# Reading mutations in a minibinder against a DUF302 domain-containing protein

The target is a DUF302 domain-containing protein from Sulfobacillus benefaciens.

Target sequence: MRGRGCKGMDKPFVVYEVPANPDIAVDQLTSVITSRKLVQYLVVNHRRDMTDNGVVDPPWAYTVIFGNPGAGAKFMATSPRVVSDLPVRIGIHGDAHRSVLVYHRMEHLLGLHDERLLVAGKAVDQLVEDLCQTVGGQVLEDELQ

Starting binder sequence: QFTREQLEILELAIEVFHEIFFEDLEDDEQQQQRGGRRSRRRGRRRARERRERAREILLRLLAEALREFQ

Backbone model:
Amino acid sequence: MRGRGCKGMDKPFVVYEVPANPDIAVDQLTSVITSRKLVQYLVVNHRRDMTDNGVVDPPWAYTVIFGNPGAGAKFMATSPRVVSDLPVRIGIHGDAHRSVLVYHRMEHLLGLHDERLLVAGKAVDQLVEDLCQTVGGQVLEDELQ
Amino acid sequence: QFTREQLEILELAIEVFHEIFFEDLEDDEQQQQRGGRRSRRRGRRRARERRERAREILLRLLAEALREFQ
Repeated sequence: MRGRGCKGMDKPFVVYEVPANPDIAVDQLTSVITSRKLVQYLVVNHRRDMTDNGVVDPPWAYTVIFGNPGAGAKFMATSPRVVSDLPVRIGIHGDAHRSVLVYHRMEHLLGLHDERLLVAGKAVDQLVEDLCQTVGGQVLEDELQ
Repeated sequence: QFTREQLEILELAIEVFHEIFFEDLEDDEQQQQRGGRRSRRRGRRRARERRERAREILLRLLAEALREFQ
């Protein structure tokens, strides 16, 4: 069912494929992020953390958390509750030959909080699209949505 | 004529866009100052290309928003 807060957006998630394993993909993505004067807050290495907790054959996966503090301040000044969904997060999972990069469209996610954030959220989505394409990502249509 | 809310939506989008895209322009100026002659020329071309891409993104963003306001 189409919601009014999701106008023009039929797919709440964006999914890219990168022809590299997750260790390589995360290095490429974090390199591009730091080249853009974005703040990289955290990279969660799920396989390492799960292995340390005794998980056998954990998934090869990362979550990369990054943002722009000036933009974040403007979003939160308009709608403080979006703090629960900022900064941007890109998940990476895959195998020896490829990775999938996935994130929640900021237009969609922030728009669920406040329709005043829809267009600004789309501006952030343009940035994230550029990051994913720069690391060689090809968008995956209709397979995961 | 735009409503007050529509103006707030546009203003926020422009401000956020400025924050995330215009910082790249400052980096380009620093790179141009540090390089030699060939590096400076290559840096200027890359800076022009980034500015044009940012302008295209902004124009597309605003055009889509305006269409949705109608």

All structures and binding outcomes here are computed predictions, and none comes from a laboratory measurement.

## E15D + D27A + R53Y

In the starting binder, Glu15 on helix 1 forms a salt bridge with target Lys74, Asp27 in the loop rests against target Lys37, and Arg53 on helix 2 pairs with target Asp130. What follows from changing all three?

Prediction: The combination is tolerated, with no real change, and the starting design stays. Asp15 still touches Lys74 but loses the salt bridge, Ala27 stays against Lys37, and Tyr53 hydrogen-bonds to Asp130. Neither original salt bridge appears indispensable.

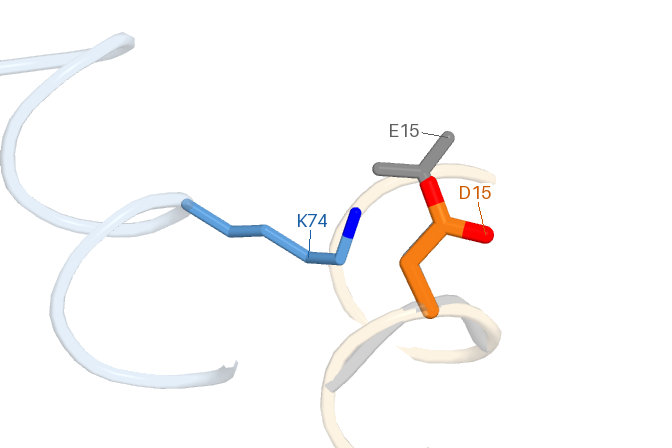
E15D beside target Lys74, with the old side chain in gray, the new one in orange and target residues in blue. These views use one predicted model apiece and draw its polar contacts as dashes; the description keeps to bonds found in a majority of the models.

## I9V + L12F + A65E

Binder Ile9 lies against target Arg116 and Val119, Leu12 against target Lys74, Leu117 and Ala120, and Ala65 against target Val119. How does the binder fare with a smaller residue at 9, a ring at 12 and an acid at 65?

Prediction: The effect is negative, and the variant is dropped. Val9 trades Arg116 for target Met1, Phe12 adds target Phe75, and Glu65 forms salt bridges with target Arg4 and Lys122 while approaching target Glu107. Charge beside the nonpolar Val119 may be costly, though any of the three mutations could be responsible.

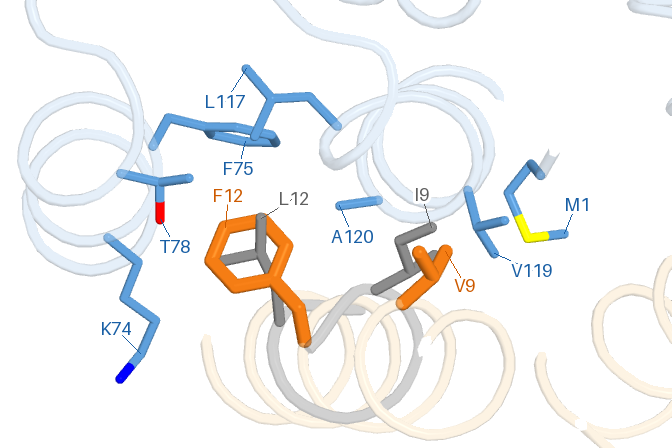
L12F and I9V with target Met1, Lys74, Phe75, Leu117, Val119 and Ala120.

## F21Y + E23G + D24N

Binder Phe21 packs against target Gln126 and Leu127, Glu23 only grazes target Lys37 and Asn68, and Asp24 touches target Arg36. Does it matter if the ring gains a hydroxyl and both acids go?

Prediction: Binding is expected to stay about the same, so nothing is carried forward. Tyr21 keeps Leu127, Gly23 has no lasting contact, and Asn24 shifts to Lys37. The two acids probably contribute little.

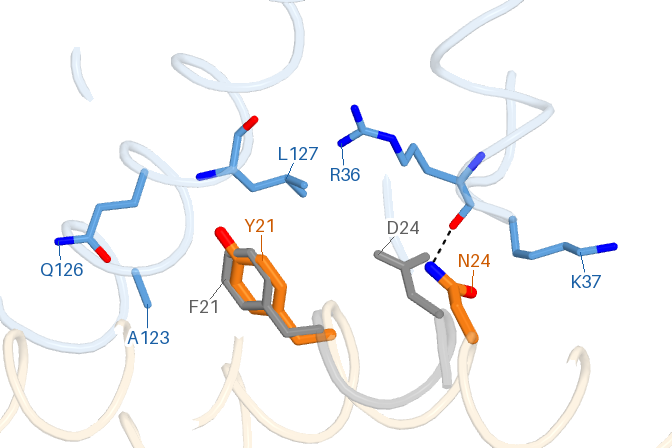
F21Y and D24N near target Arg36, Lys37, Gln126 and Leu127.

## E49H + R53F + E64A

On the binder's helix 2, Glu49 has no regular partner, while Arg53 and Glu64 form salt bridges with target Asp130 and Lys122, respectively. What happens when these three charges are replaced?

Prediction: The effect is positive, and this variant becomes the best design so far. His49 stays clear of the target, Phe53 lies against Asp130, and Ala64 against Lys122. Exposed salt bridges often yield little because water competes for both partners, and alanine favors a helix. Either could contribute, but no single mutation can be credited.

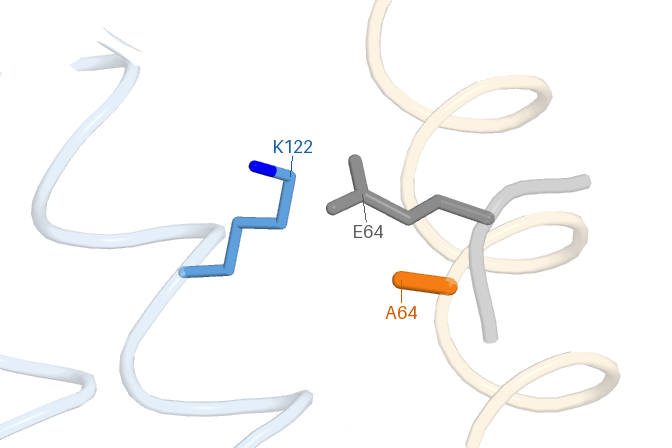
E64A next to target Lys122.

## E15D + E19M + F21Y

In the best design so far, Glu15 touches target Lys74 and Phe21 touches target Leu127. Binder Glu19 makes a backbone hydrogen bond to target Asn68 and lies against target Gly70, Ala71 and Lys74. How do Asp15 and Tyr21 do alongside a methionine at 19?

Prediction: The set is predicted to be severely damaging and is discarded. Met19 keeps the old contacts, Asp15 pairs with Lys74, and Tyr21 hydrogen-bonds to the Leu127 backbone, while binder Leu12 loses target Thr78 and Leu117. Since E15D and F21Y appeared in tolerated variants, suspicion falls on removing the acid at 19 near Lys74, although those variants were built on a different parent.

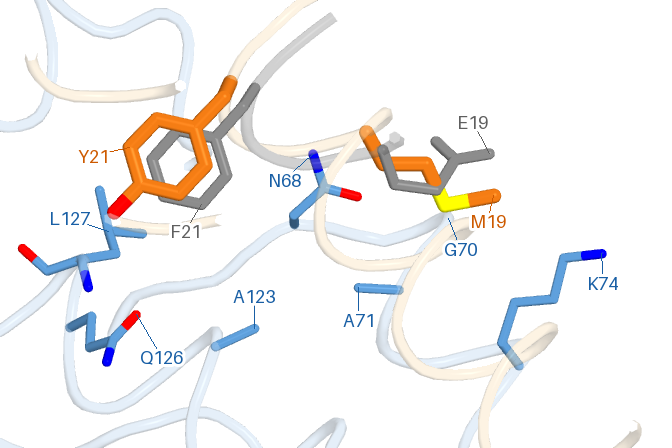
E19M and F21Y with target Asn68, Gly70, Ala71, Lys74 and Leu127.

## F21L

Binder Phe21 rests on target Leu127. Can leucine, also hydrophobic but smaller, do the same job?

Prediction: The effect is strongly negative, so Phe21 stays. Leu21 still reaches Leu127, but binder Arg60 loses its hydrogen bond to target Gln126 and binder Leu12 loses target Thr78. The broad ring may help seat the helices in a way that leucine cannot.

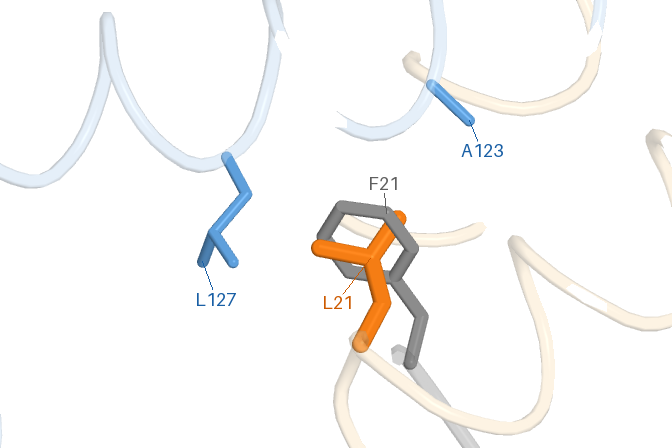
F21L beside target Ala123 and Leu127.

## E5K

Binder Glu5, early in helix 1, only brushes target Arg116. What does reversing its charge do?

Prediction: The reversal is tolerated but brings no clear gain, and it is not kept. Lys5 forms a salt bridge with target Glu115. At this edge of the interface, an ion pair is probably too exposed to matter much.

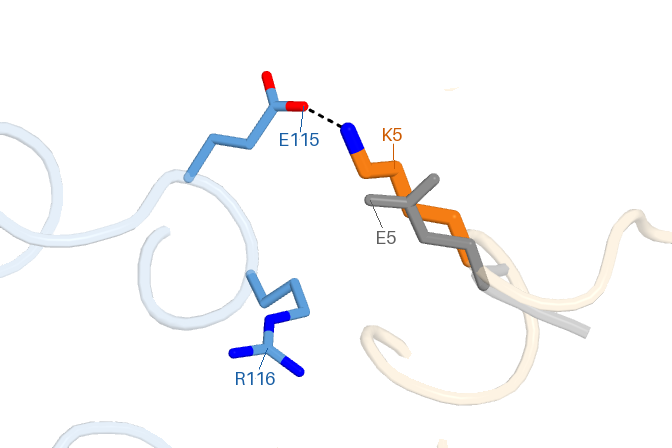
E5K near target Glu115 and Arg116.

## E8D + I20F + I57D

Binder Glu8 forms a salt bridge with target Arg116, Ile20 sits against target Ala123, Val124 and Leu127, and Ile57 touches target Gln126. What comes of a shorter acid at 8, a ring at 20 and a new acid at 57?

Prediction: Together they are predicted to be damaging, and the best design so far stands. Asp8 no longer holds on to the target. Phe20 additionally reaches target Leu38, Asn68 and Ala71, and Asp57 makes a backbone hydrogen bond to Gln126. Binder Leu12 loses target Thr78 and Leu117, so the ring may be shifting helix 1, but its role is not isolated.

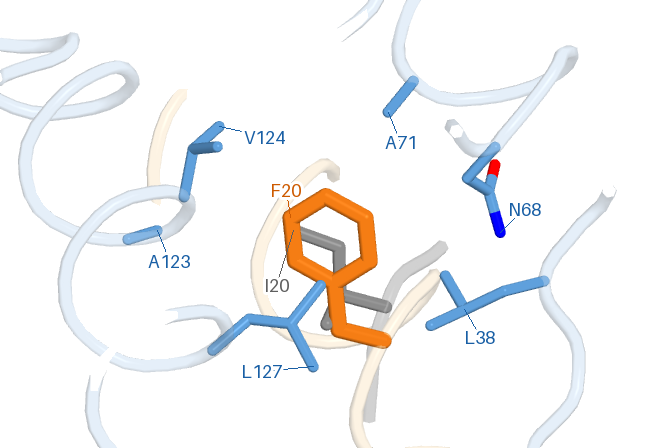
I20F among target Leu38, Asn68, Ala71, Ala123, Val124 and Leu127.

## E8D + F21D + I57R

Binder Glu8 pairs with target Arg116, Phe21 covers target Leu127, and Ile57 meets target Gln126. How does the complex respond to aspartates at 8 and 21 and arginine at 57?

Prediction: The predicted effect is strongly negative, and the variant is set aside. The binder cannot be placed reliably, so there are no new contacts to interpret. Given the result of F21L, replacing that ring with a charge is a plausible cause.

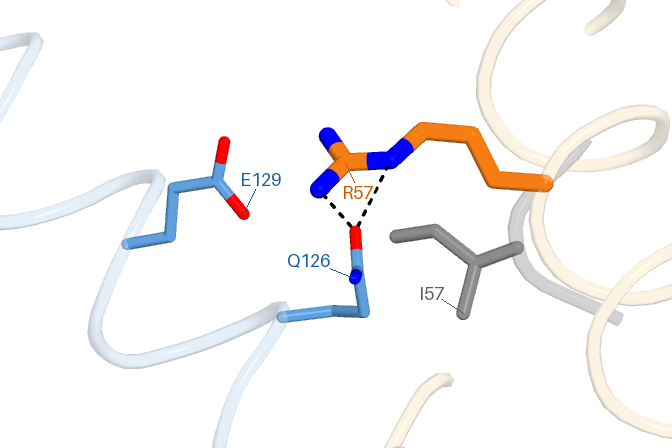
I57R with target Gln126 and Glu129.

## E68Q

Near the end of helix 2, binder Glu68 touches target Lys7 and lies close to the similarly charged target Glu107. What if it keeps its shape but loses its charge?

Prediction: The mutation is predicted to be advantageous and joins the best design so far. Gln68 hydrogen-bonds to the backbone of target Glu115 and packs against target Leu118. The amide probably helps by removing repulsion and by donating a hydrogen bond, which a carboxylate cannot do.

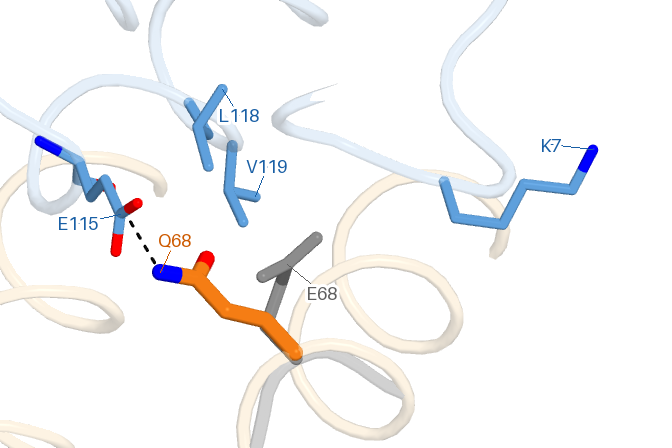
E68Q with target Lys7, Glu115, Leu118 and Val119.

## R60D

Binder Arg60 on helix 2 hydrogen-bonds to target Gln126. What is the effect of a short acid here?

Prediction: The change is essentially neutral, and Arg60 is retained. Asp60 makes no persistent contact, so the hydrogen bond seems dispensable. Binder Arg50 and Arg67 also stop approaching positive target residues, which might offset its loss.

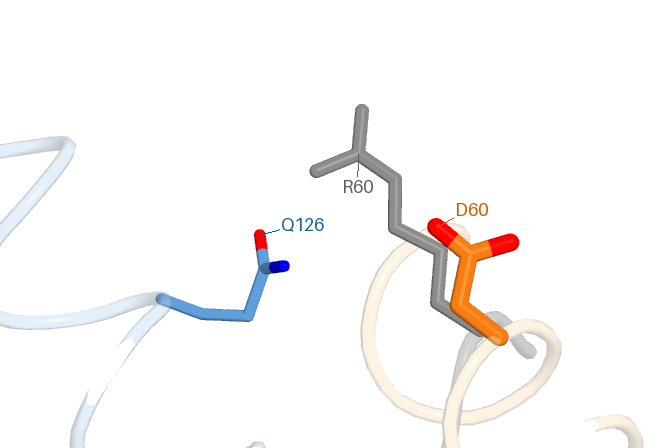
R60D beside target Gln126.

## E19D + I20L + I57T

Binder Glu19 has its backbone hydrogen bond to target Asn68 and touches target Gly70 and Ala71. Ile20 lies on target Ala123, Val124 and Leu127, and Ile57 on target Gln126. How do a shorter acid, a differently branched hydrophobe and a small polar residue perform together?

Prediction: The effect is positive, and all three mutations are carried forward. Asp19 keeps the Asn68 bond and adds a hydrogen bond to the Ala71 backbone and a salt bridge with target Lys74. Leu20 adds Asn68 to its contacts, and Thr57 stays on Gln126. A closer fit around 19 and 20 may explain the gain, which comes even though binder Glu8 loses its salt bridge with target Arg116.

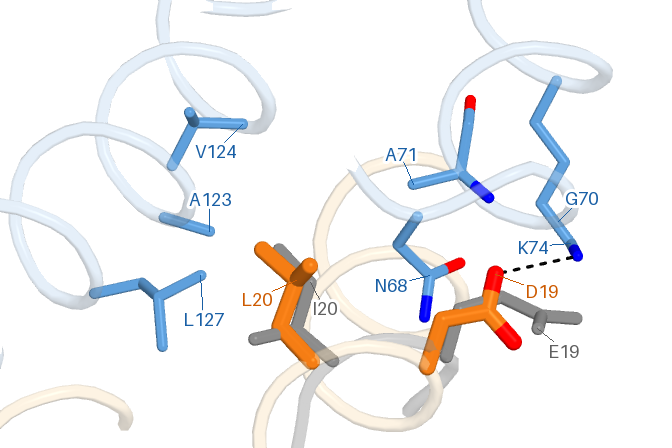
I20L and E19D with target Asn68, Ala71, Lys74, Ala123, Val124 and Leu127.

## F2L + L7R + F69V

None of binder Phe2, Leu7 and Phe69 is in sustained contact with the target. Does changing them make a difference?

Prediction: The combination is predicted to be damaging and is not adopted. The new residues also stay off the target, while binder Glu5, Leu12 and Phe53 lose target Arg116, Lys74 and Glu129, respectively. Direct contacts do not explain this; the original side chains may help hold the binder's two helices together.

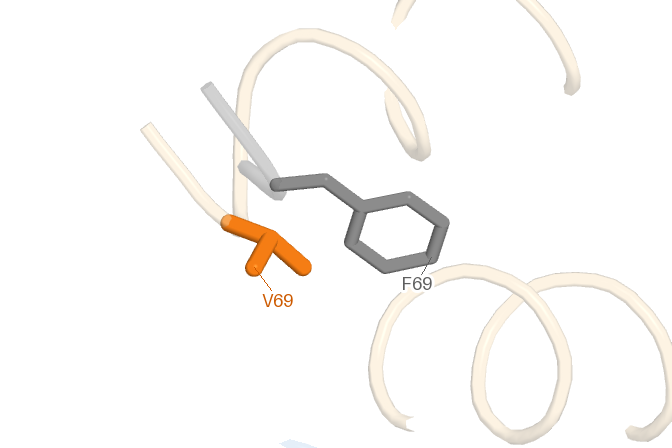
F69V, with no target residue close enough to be drawn.

## L61F

Binder Leu61 on helix 2 packs against target Val119, Lys122 and Ala123. How does phenylalanine suit this spot?

Prediction: The effect is strongly negative, and Leu61 remains. Phe61 touches the same residues, but binder Glu5 loses target Arg116 and binder Phe53 loses target Gln126. The ring is probably too bulky for the space against the target helix.

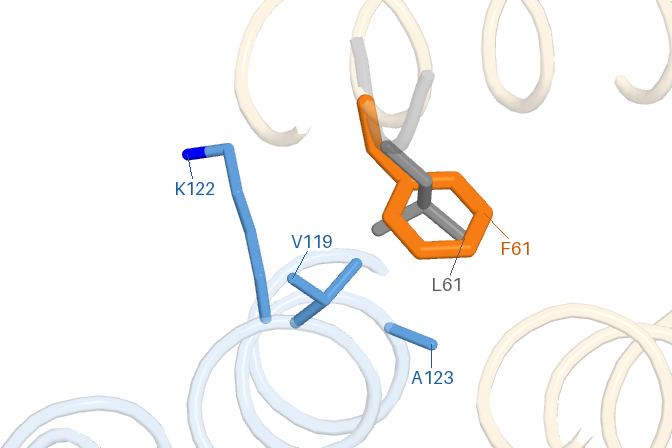
L61F against target Val119, Lys122 and Ala123.

## I9V + E15T + L20Q

Binder Ile9 contacts target Arg116 and Val119, Glu15 contacts target Lys74, and Leu20 contacts target Asn68, Ala123, Val124 and Leu127. What happens with valine, threonine and glutamine in their places?

Prediction: This variant is predicted to be highly damaging and is rejected. Val9 and Thr15 keep their partners, but Gln20 retains only Leu127. Binder Val16 loses Lys74 and target Ala120, and binder Asp19 loses its backbone bond to Asn68. A polar amide on this largely nonpolar patch is the likeliest cause.

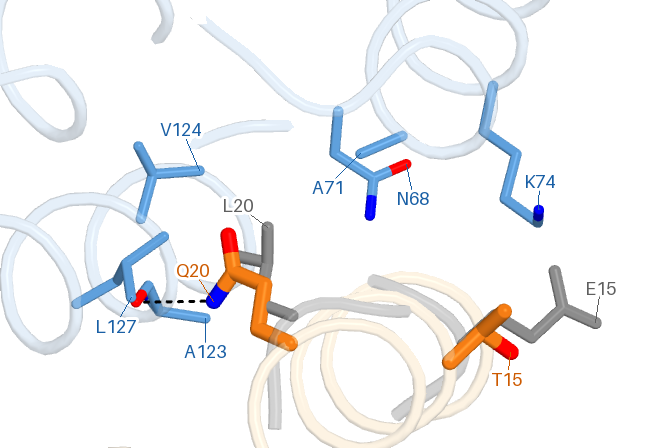
L20Q and E15T with target Asn68, Lys74, Ala123, Val124 and Leu127.

## I9N + L20N + A65Y

Binder Ile9 and Ala65 both touch target Val119, and Leu20 covers the patch around target Val124. What results from two asparagines and a tyrosine at these positions?

Prediction: The predicted effect is strongly negative, and the best design so far is unchanged. No trustworthy binding arrangement emerges. The asparagines remove hydrophobic surface and tend to weaken helices, while tyrosine may crowd Val119; their shares cannot be separated.

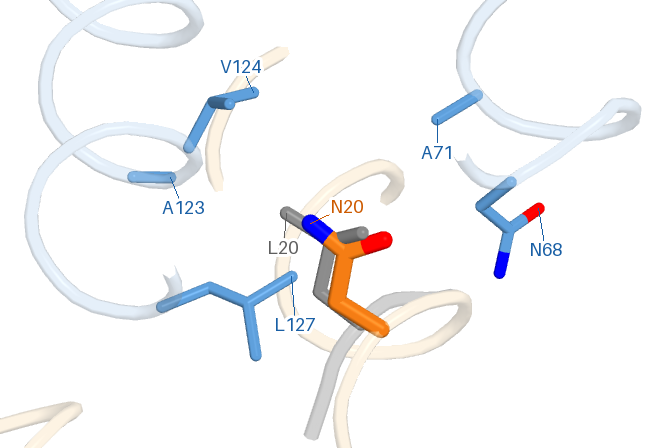
L20N with target Asn68, Ala71, Ala123, Val124 and Leu127.

## F21L + R50E + A65H

Binder Phe21 lies on target Gln126 and Leu127, Arg50 is near the likewise positive target Arg36, and Ala65 touches target Val119. How does leucine at 21 fare with a charge reversal at 50 and histidine at 65?

Prediction: The net effect is negative, and the variant is not kept. Leu21 and Glu50 have no stable target contacts, His65 only skims Val119, and binder Ile9 loses Val119. Any relief of repulsion at 50 is apparently outweighed, consistent with the earlier result for F21L alone.

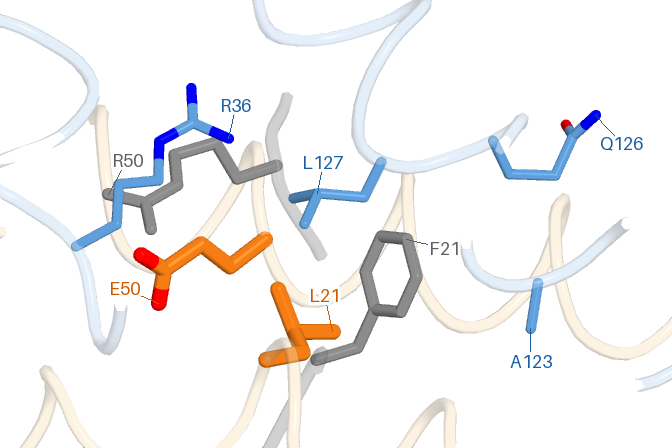
F21L and R50E with target Arg36, Gln126 and Leu127.

## The best design and what the target favors

The best design overall carries E19D + I20L + E49H + R53F + I57T + E64A + E68Q. It is predicted to bind far better than the starting design, and its interface is modelled with confidence.

Final binder sequence: QFTREQLEILELAIEVFHDLFFEDLEDDEQQQQRGGRRSRRRGRRRARHRREFARETLLRLLAAALRQFQ

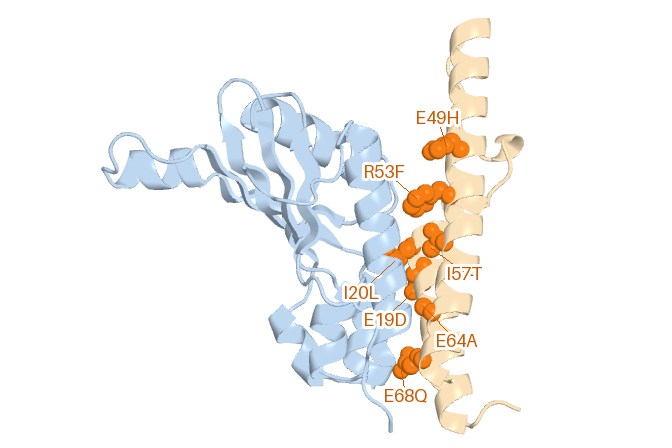
The whole final complex, with the target in pale blue, the binder in pale orange and the side chains that differ from the start as orange spheres.

The predictions favor a closely fitted hydrophobic face against target Val119, Ala120, Ala123, Val124 and Leu127, supplied by binder Ile9, Leu12, Ala13, Val16, Leu20, Phe21, Leu61 and Ala65. Single mutations give the clearest evidence: position 21 prefers its aromatic ring to leucine, and position 61 prefers leucine to a ring. Combined mutations suggest an aliphatic side chain at 20 and a small one at 65.

Around that face, the predictions favor a neutral amide at binder position 68, near the backbone of target Glu115. With less certainty, they support a short acid at 19 by target Asn68, Ala71 and Lys74, along with binder Phe53, Thr57 and Ala64. Charge at binder positions 5 and 60 appears to matter little.

The modelled outcomes argue against polar residues on the hydrophobic patch, extra bulk beside target Val119, and assuming that hydrophobic binder residues away from the interface are free to change. They also give little reason to chase exposed salt bridges, since a new contact does not by itself improve predicted binding.